# Fitting an antibody to a DUF427 domain-containing protein

A tryptophan sat beside a proline in one loop of the target, a DUF427 domain-containing protein from Actinomycetota. Against it lay the binder, the paired variable domains of an antibody. All structures and outcomes here were computed, with nothing measured in an assay.

Target sequence: MVEAAFNGHVIARSGDILIVEGNHYFPPADVEARFLKRSWLKTLCPWKGIASYYTIEVSGATGRNAAWTYRHPSPLARRIKNHVAFSGDVRVVEV

Starting binder: VH: EVQLVQSGAEVKKPGSSVKVSCKASGGTFSNSYLSWVRQAPGQGLEWMGAILVIVGKTNYAQKFQGRVTITADESTSTAYMELSSLRSEDTAVYYCARFNIWESMIFYWGQGTLVTVSS VL: NFMLTQPHSVSESPGKTVTISCTRSSGSIELDYVQWYQQRPGSAPTTVIYEDDKRPSGVPDRFSGSIDSSSNSASLTISGLKTEDEADYYCQSLDFLTLSMIFGGGTKLTVL

The predicted pose of the binder on its target:
């Protein structure tokens, strides 16, 4: 069981995470979407595809672009489709 | 449309090394997931390792870890597999197989390279 | 890593239909695409099915692929068997977590 926390709040928790390049990818159903605000930021991974970002907003604290997802990953990376990963501003721990 | 042409057959002594090349034509070589797969006489297909060319990331089967090195040269669209400390059990046909990571997962195969290890 | 298990051999008469199974040992068969390769003696493998059930250009439509989640297996079905179909057939998946190609042990198809 892995949890992601920001500003003292658990924003995701799952026993079904995928670890890719050191990042924990949470299934979308295991993420508290109410804390994630869509960002205009997109980046390109040369082999996974275009990442779309979220800003985390919890109890007055803001984690700008602190989460991302691949909505249309490459065929190679299709297993992480719509999974959410978090930047180092979010504490990810095994519990 | 995508073609993989491998280097010619080799006869090697035990304890030596072999380096097999695989030249790709057609498609964008940088977008390759390219694997090396061998087949001993009368046996099945055995994966040795792969390279994800765009980022230079290699991954090897545990059995070959420490003996195999896979590289790619983008300027010549050529991948290489080097296997060291050869034994008679390494006698096999060595294949490269590739798909374009931005397209359908259709693997294209080279013609194979026979490596014979004998004293 | 998971394993893919195939029958060692299958045989059938010309004009009939054969099915070759490919069973995945751990994790769902649906997690990673299955490819099927045909290998004639002395030749390199060639792709006859990719991404579970798709045919490359030039592969006859009598070749079909399928997935069965309940048995955690993939199948290659060849209808209207011809003597030229006599070959070894391999299933394969790419394990995403390790980026490893996983092959089944191969199935020798004999057309009697």
């Amino acid at each position: 069981m892995v949890e992601a926390a920001f500003n003292g709040h658990v924003i995701a928790r799952s026993g079904d995470i995928l670890i890719v390049e050191g990042n924990h990818y949470f299934p979308p159903a295991d993420v508290e979407a109410r804390f994630l605000k869509r960002s205009w930021l997109k980046t390109l991974c040369p082999w996974k595809g275009i990442a779309s970002y979220y800003t985390i907003e919890v109890s007055g604290a803001t984690g700008r672009n602190a989460a991302w997802t691949y909505r249309h990953p490459s065929p190679l990376a299709r297993r992480i489709k719509n999974h959410v990963a978090f930047s180092g501003d979010v504490r990810v721990v095994e519990v | 449309e995508v073609q993989l042409v491998q280097s010619g057959a080799e006869v090697k002594k035990p304890g030596s090394s072999v380096k097999v090349s695989c030249k790709a034509s057609g498609g964008t070589f940088s977008n390759s997931y390219l694997s090396w797969v061998r087949q001993a006489p009368g046996q099945g297909l055995e994966w040795m390792g792969a390279i994800l060319v765009i980022v230079g990331k290699t991954n090897y089967a545990q059995k070959f870890q420490g003996r195999v090195t896979i590289t790619a040269d983008e300027s010549t669209s050529t991948a290489y597999m080097e296997l060291s400390s050869l034994r008679s059990e390494d006698t096999a046909v060595y294949y490269c197989a590739r798909f374009n990571i931005w397209e359908s997962m259709i693997f294209y195969w080279g013609q194979g390279t026979l490596v014979t290890v004998s004293s | 890593n998971f394993m893919l298990t195939q029958p060692h051999s299958v045989s059938e008469s010309p004009g009939k239909t054969v099915t070759i199974s490919c069973t995945r040992s751990s994790g769902s068969i649906e997690l990673d695409y299955v490819q099927w390769y045909q290998q004639r003696p002395g030749s390199a493998p060639t792709t006859v099915i990719y991404e579970d059930d798709k045919r490359p250009s030039g592969v006859p439509d009598r070749f079909s692929g399928s997935i069965d989640s309940s048995s955690n297996s993939a199948s290659l079905t060849i209808s209207g068997l011809k003597t030229e179909d006599e070959a070894d057939y391999y299933c394969q998946s790419l394990d995403f977590l390790t980026l490893s190609m996983i092959f089944g042990g191969g199935t020798k198809l004999t057309v009697l």

Numbering is sequential along each chain. The target's Trp47 and Pro46 were met mainly by heavy-chain loops. A second target loop offered Leu76 to both chains and Arg78 and Arg79 to the light chain, which also reached Leu18 and Val20 on a strand. Each variant was built on the baseline, the best design up to that point, and compared with it.

1. Lysine went in place of heavy-chain Ile54, which touched target Pro46, and leucine in place of light-chain Phe96, nestled among target Val20, Trp47, Leu76, Ala77, Arg79 and Ile80. Predicted binding was far looser, with no reliable placement on the target. A charge at a nonpolar contact or the missing ring could have been responsible.

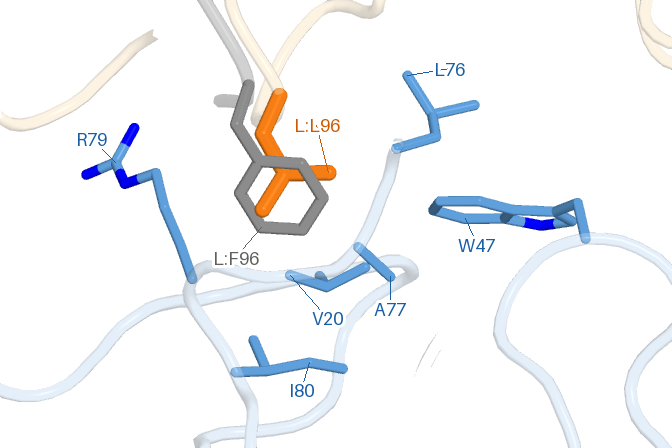
Leucine in place of light-chain Phe96, with the old side chain gray, the new one orange and target residues, including Val20, Trp47 and Leu76, blue. Throughout, dashed lines are the polar contacts of just the one model drawn; only those that persist from model to model count as bonds in the text.

2. Glutamine went in place of both light-chain Leu31, which lay against target Arg79, and light-chain Leu97, against target Leu18. The predicted fit was worse, and the binder's position was uncertain. One or both spots probably preferred hydrocarbon to a polar amide.

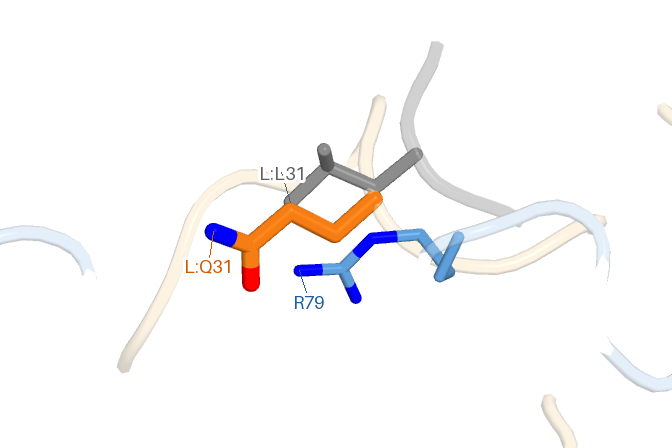
Glutamine in place of light-chain Leu31, with target Arg79.

3. Glutamine in place of light-chain Leu31 came with aspartate in place of light-chain Glu30, which grazed target Arg78. Predicted affinity fell sharply, leaving no dependable structure. Sharing Gln31 with the previous variant cast suspicion on that residue without isolating it.

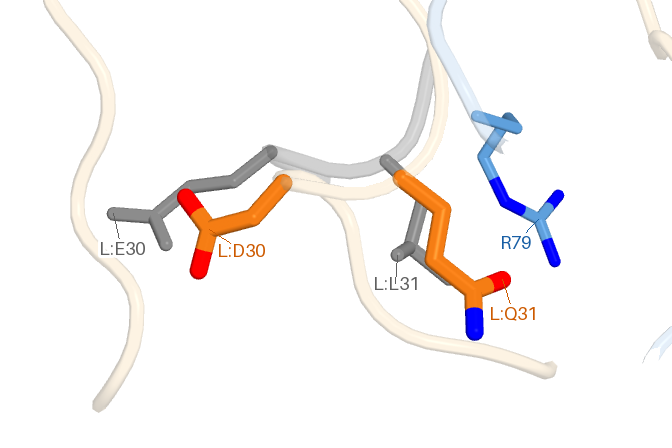
Glutamine and aspartate in place of light-chain Leu31 and Glu30, with target Arg79.

4. Isoleucine went in place of heavy-chain Leu52, against target Trp47, and lysine in place of light-chain Leu94, against target Leu76. The modelled hold loosened greatly, and no clear arrangement emerged. Burying a charge against leucine was a plausible cost, though this pair alone could not show it.

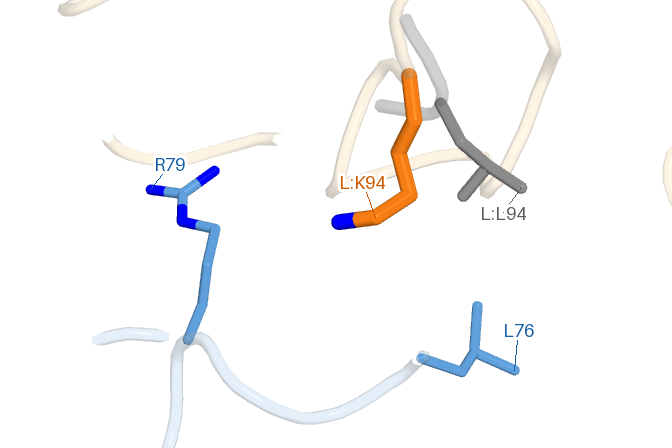
Lysine in place of light-chain Leu94, overlaid on the baseline's pose, with target Leu76 and Arg79.

5. Aspartate went in place of light-chain Tyr33, which touched target Arg78, and tyrosine in place of light-chain Leu99, which touched target Leu76. Predicted binding held steady, and the baseline stayed. Asp33 formed a salt bridge with Arg78, while Tyr99 reached target Trp47 and hydrogen-bonded to the Leu76 backbone. Light-chain Leu94 and Phe96 lost touch with Leu76, perhaps cancelling those gains.

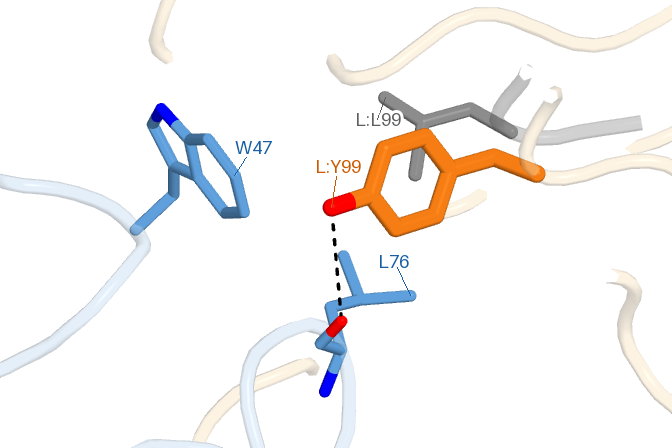
Tyrosine in place of light-chain Leu99, with target Trp47 and Leu76.

6. Aspartate and phenylalanine went in place of light-chain Leu31 and Tyr33, which rested on target Arg79 and Arg78 respectively. Predicted affinity stayed about where it was, so neither was kept. Both contacts survived, and Asp31 added a salt bridge to Arg79, whose attraction may only have repaid the cost of shedding water.

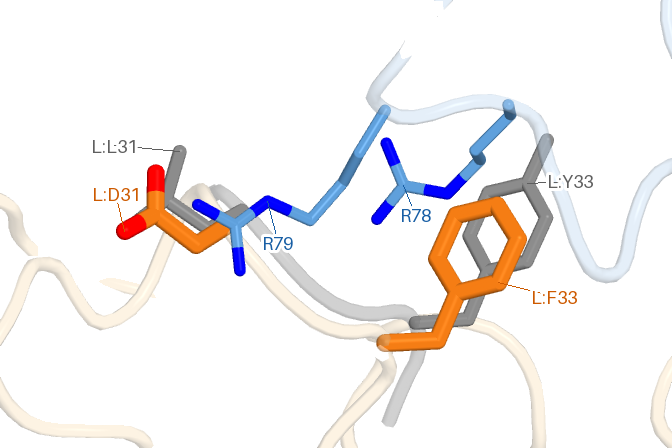
Aspartate and phenylalanine in place of light-chain Leu31 and Tyr33, with target Arg78 and Arg79.

7. Isoleucine in place of heavy-chain Leu52, beside target Trp47, was tried alone. Predicted binding was on par with the baseline, which remained. Ile52 touched target Trp47 and Leu76, and this tolerance pointed to light-chain Lys94 as the likely trouble in variant 4.

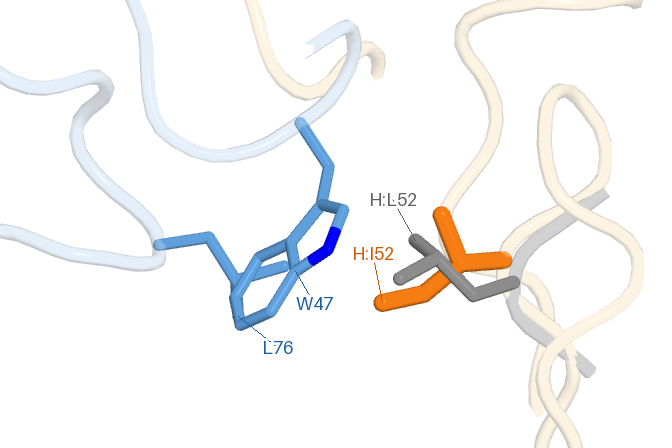
Isoleucine in place of heavy-chain Leu52, with target Trp47 and Leu76.

8. Serine went in place of heavy-chain Ile101, another neighbour of target Trp47. The computed fit was far worse, and the binder could not be placed reliably. A small polar side chain probably left too much of the tryptophan uncovered.

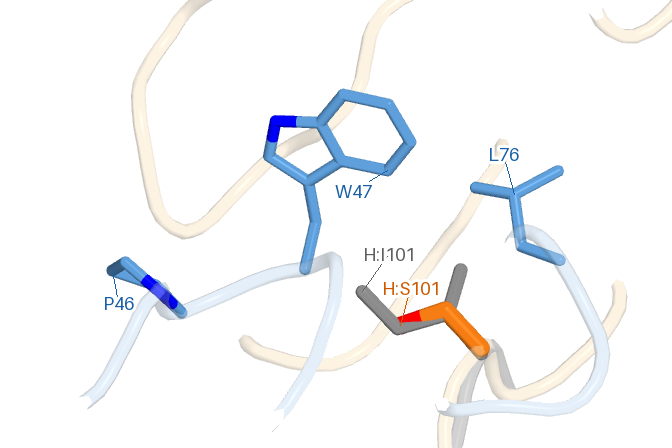
Serine in place of heavy-chain Ile101, with target Pro46, Trp47 and Leu76.

9. Proline went in place of heavy-chain Ser104 and serine in place of light-chain Thr98, neither of which consistently touched the target. Predicted affinity rose, and both joined the baseline. The new residues made no lasting contact either, so contacts did not explain the gain. Proline may have stiffened its loop, but its effect was not isolated.

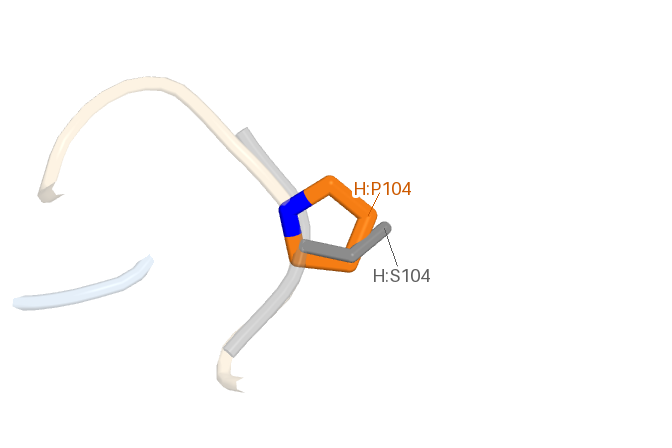
Proline in place of heavy-chain Ser104, with no target residue near enough to draw.

10. Aspartate went in place of light-chain Tyr33, beside target Arg78, and methionine in place of light-chain Phe96, among target Val20, Trp47 and the Leu76 loop. The modelled hold loosened. Asp33 bridged to Arg78, but Met96 missed Trp47, heavy-chain Val55 lost it too, and heavy-chain Trp102 lost its hydrogen bond to the target's Pro46 backbone. Since variant 5 had tolerated Asp33, losing Phe96 was the likelier cause.

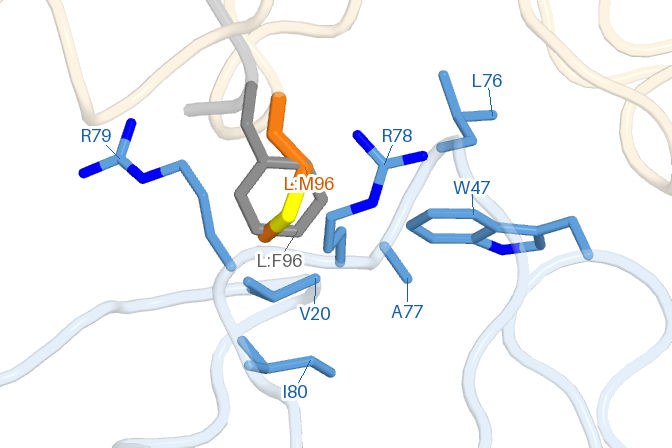
Methionine in place of light-chain Phe96, with target Val20, Trp47 and Leu76 through Ile80.

11. Leucine went in place of heavy-chain Val55, which touched target Pro46 and Trp47. Predicted binding was essentially unchanged, and valine stayed. Leu55 touched only Trp47, suggesting some freedom in nonpolar shape here.

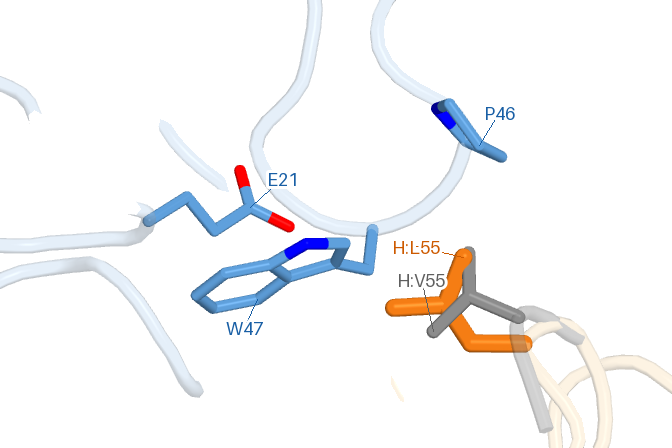
Leucine in place of heavy-chain Val55, with target Glu21, Pro46 and Trp47.

12. Leucine went in place of heavy-chain Trp102, which spanned target Pro46, Trp47, Gly49 and Ser74. Predicted affinity fell steeply, with no trustworthy structure to inspect. Leucine presumably could not match the broad ring or its backbone hydrogen bond.

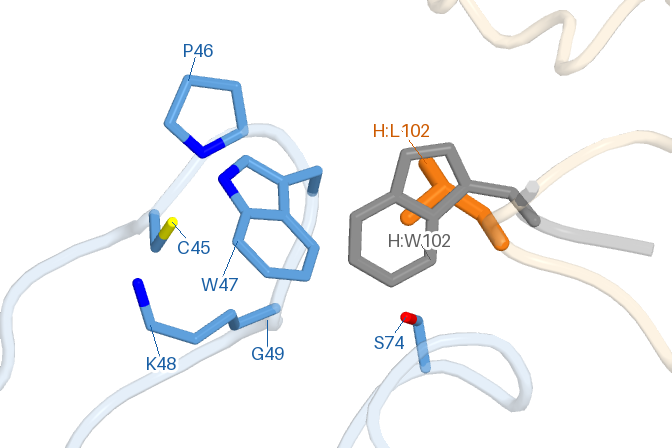
Leucine in place of heavy-chain Trp102, with target Cys45 through Gly49 and Ser74.

13. Tyrosine went in place of light-chain Leu31, against target Arg79. Predicted binding was tighter, making this the baseline. Tyr31 kept the contact, and its ring may have suited arginine's flat, charged end. Arg79 also lost both a repulsive neighbour, light-chain Arg24, and its salt bridge with light-chain Asp32.

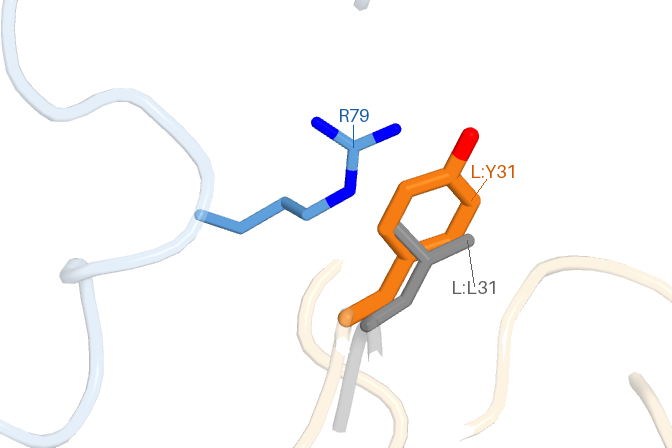
Tyrosine in place of light-chain Leu31, with target Arg79.

14. Threonine went in place of heavy-chain Ile106, which had no regular target contact, and glutamate in place of light-chain Asp32, which brushed target Arg78. The computed fit was better, and both were carried forward. Thr106 gained no firm contact, Glu32 skimmed target Arg78 and Arg79, and light-chain Tyr33 reached target Pro75. These small shifts did not reveal which replacement helped.

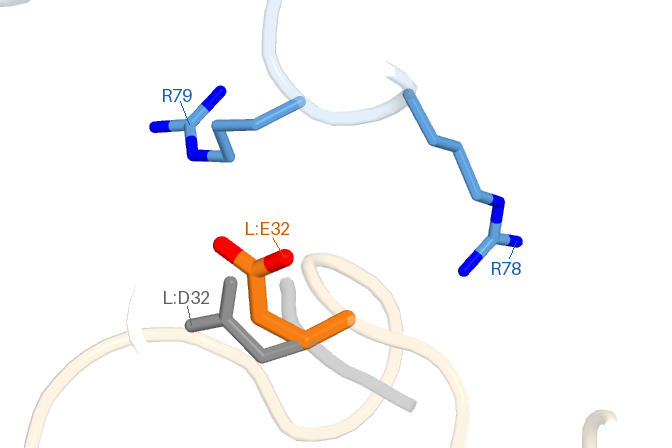
Glutamate in place of light-chain Asp32, with target Arg78 and Arg79.

15. Aspartate went in place of light-chain Tyr31, on target Arg79, and phenylalanine in place of light-chain Tyr33, on target Pro75 and Arg78. Predicted affinity dropped sharply. Asp31 made a salt bridge with Arg79, while Phe33 kept Arg78 but missed Pro75. The same residues had been neutral in variant 6, but now probably erased advantages gained since.

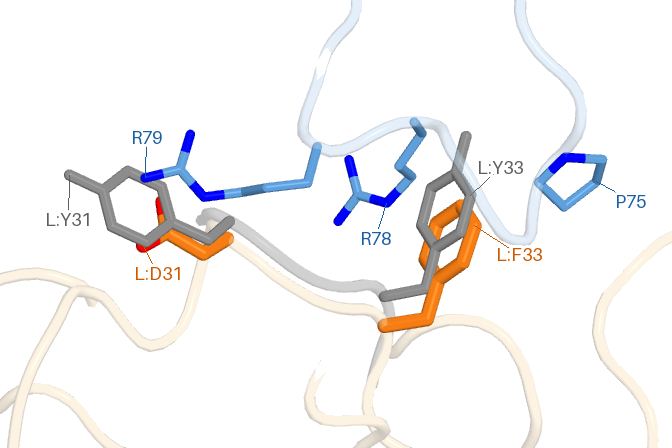
Aspartate and phenylalanine in place of light-chain Tyr31 and Tyr33, with target Pro75, Arg78 and Arg79.

16. Tryptophan went in place of light-chain Tyr31, on target Arg79, and lysine in place of light-chain Glu32, near both target arginines. The expected hold loosened greatly, and the binder's position became uncertain. Charge repulsion, an oversized ring or both could have explained it.

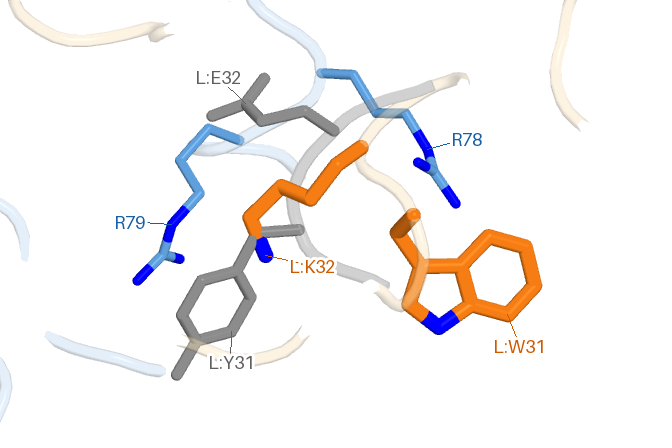
Tryptophan and lysine in place of light-chain Tyr31 and Glu32, overlaid on the baseline's pose, with target Arg78 and Arg79.

17. Aspartate went in place of light-chain Glu32, bordering the target arginines, and methionine in place of light-chain Tyr33, on target Pro75 and Arg78. Predicted binding deteriorated. Asp32 still grazed the arginines, but Met33 kept only Arg78. Heavy-chain Met105 and Trp102 lost target Pro75 and Pro46 respectively, so poorer coverage of the prolines may have mattered.

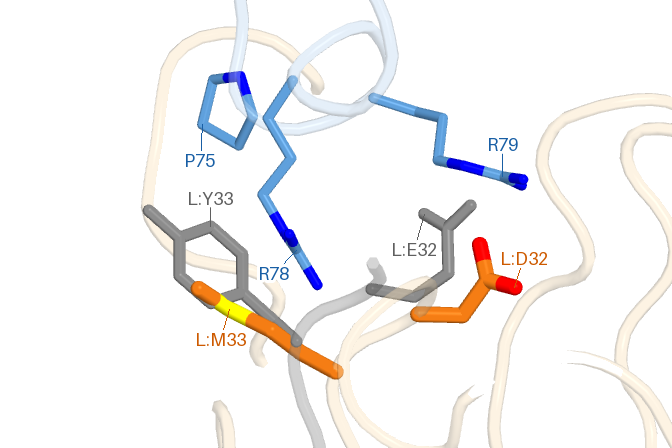
Aspartate and methionine in place of light-chain Glu32 and Tyr33, with target Pro75, Arg78 and Arg79.

18. Leucine went in place of heavy-chain Ile101, on target Trp47, and aspartate in place of heavy-chain Trp102, across target Pro46 through Gly49 and Ser74. Predicted affinity fell. Leu101 kept Trp47 and added target Leu76, but Asp102 found no stable contact. Together with variant 12, this implicated the loss of Trp102.

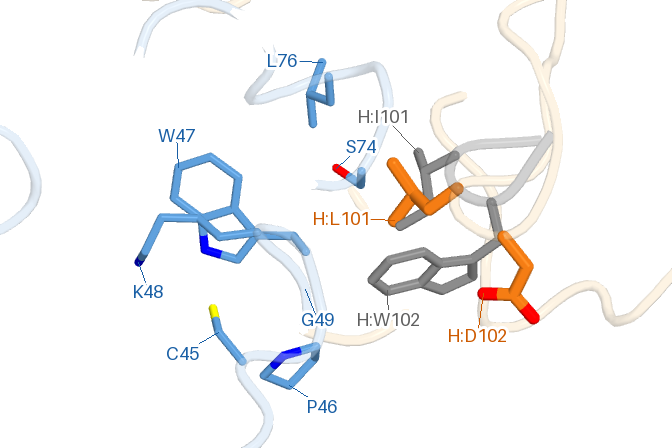
Leucine and aspartate in place of heavy-chain Ile101 and Trp102, with target Cys45 through Gly49, Ser74 and Leu76.

The best design was variant 14, predicted to bind far better than the start, with moderate confidence in its interface. It carried heavy-chain Pro104 and Thr106 and light-chain Tyr31, Glu32 and Ser98.

Final binder: VH: EVQLVQSGAEVKKPGSSVKVSCKASGGTFSNSYLSWVRQAPGQGLEWMGAILVIVGKTNYAQKFQGRVTITADESTSTAYMELSSLRSEDTAVYYCARFNIWEPMTFYWGQGTLVTVSS VL: NFMLTQPHSVSESPGKTVTISCTRSSGSIEYEYVQWYQQRPGSAPTTVIYEDDKRPSGVPDRFSGSIDSSSNSASLTISGLKTEDEADYYCQSLDFLSLSMIFGGGTKLTVL

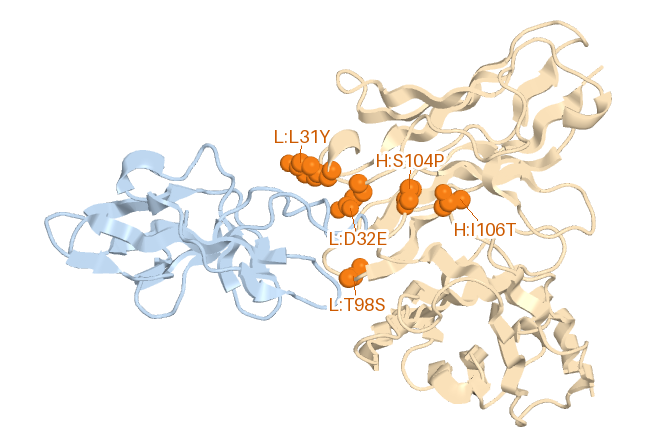
The final complex, with the target pale blue, the binder pale orange and side chains that differ from the start as orange spheres.

The predictions favored a nonpolar core built around two rings: heavy-chain Trp102 across the target's Trp47 loop, and light-chain Phe96 among target Val20, Trp47 and the Leu76 loop. Around these they favored aliphatic side chains at heavy-chain 52, 55 and 101 against Trp47, and at light-chain 94 against Leu76, with some latitude at 52 and 55. Facing target Arg78 and Arg79, the preferred combination was light-chain Tyr31, Glu32 and Tyr33. The predictions argued against removing the core rings, putting polar or charged side chains on nonpolar contacts and, less certainly, setting lysine beside the arginines. They gave no reason to trade packing for a salt bridge, since no variant that added one beat its baseline.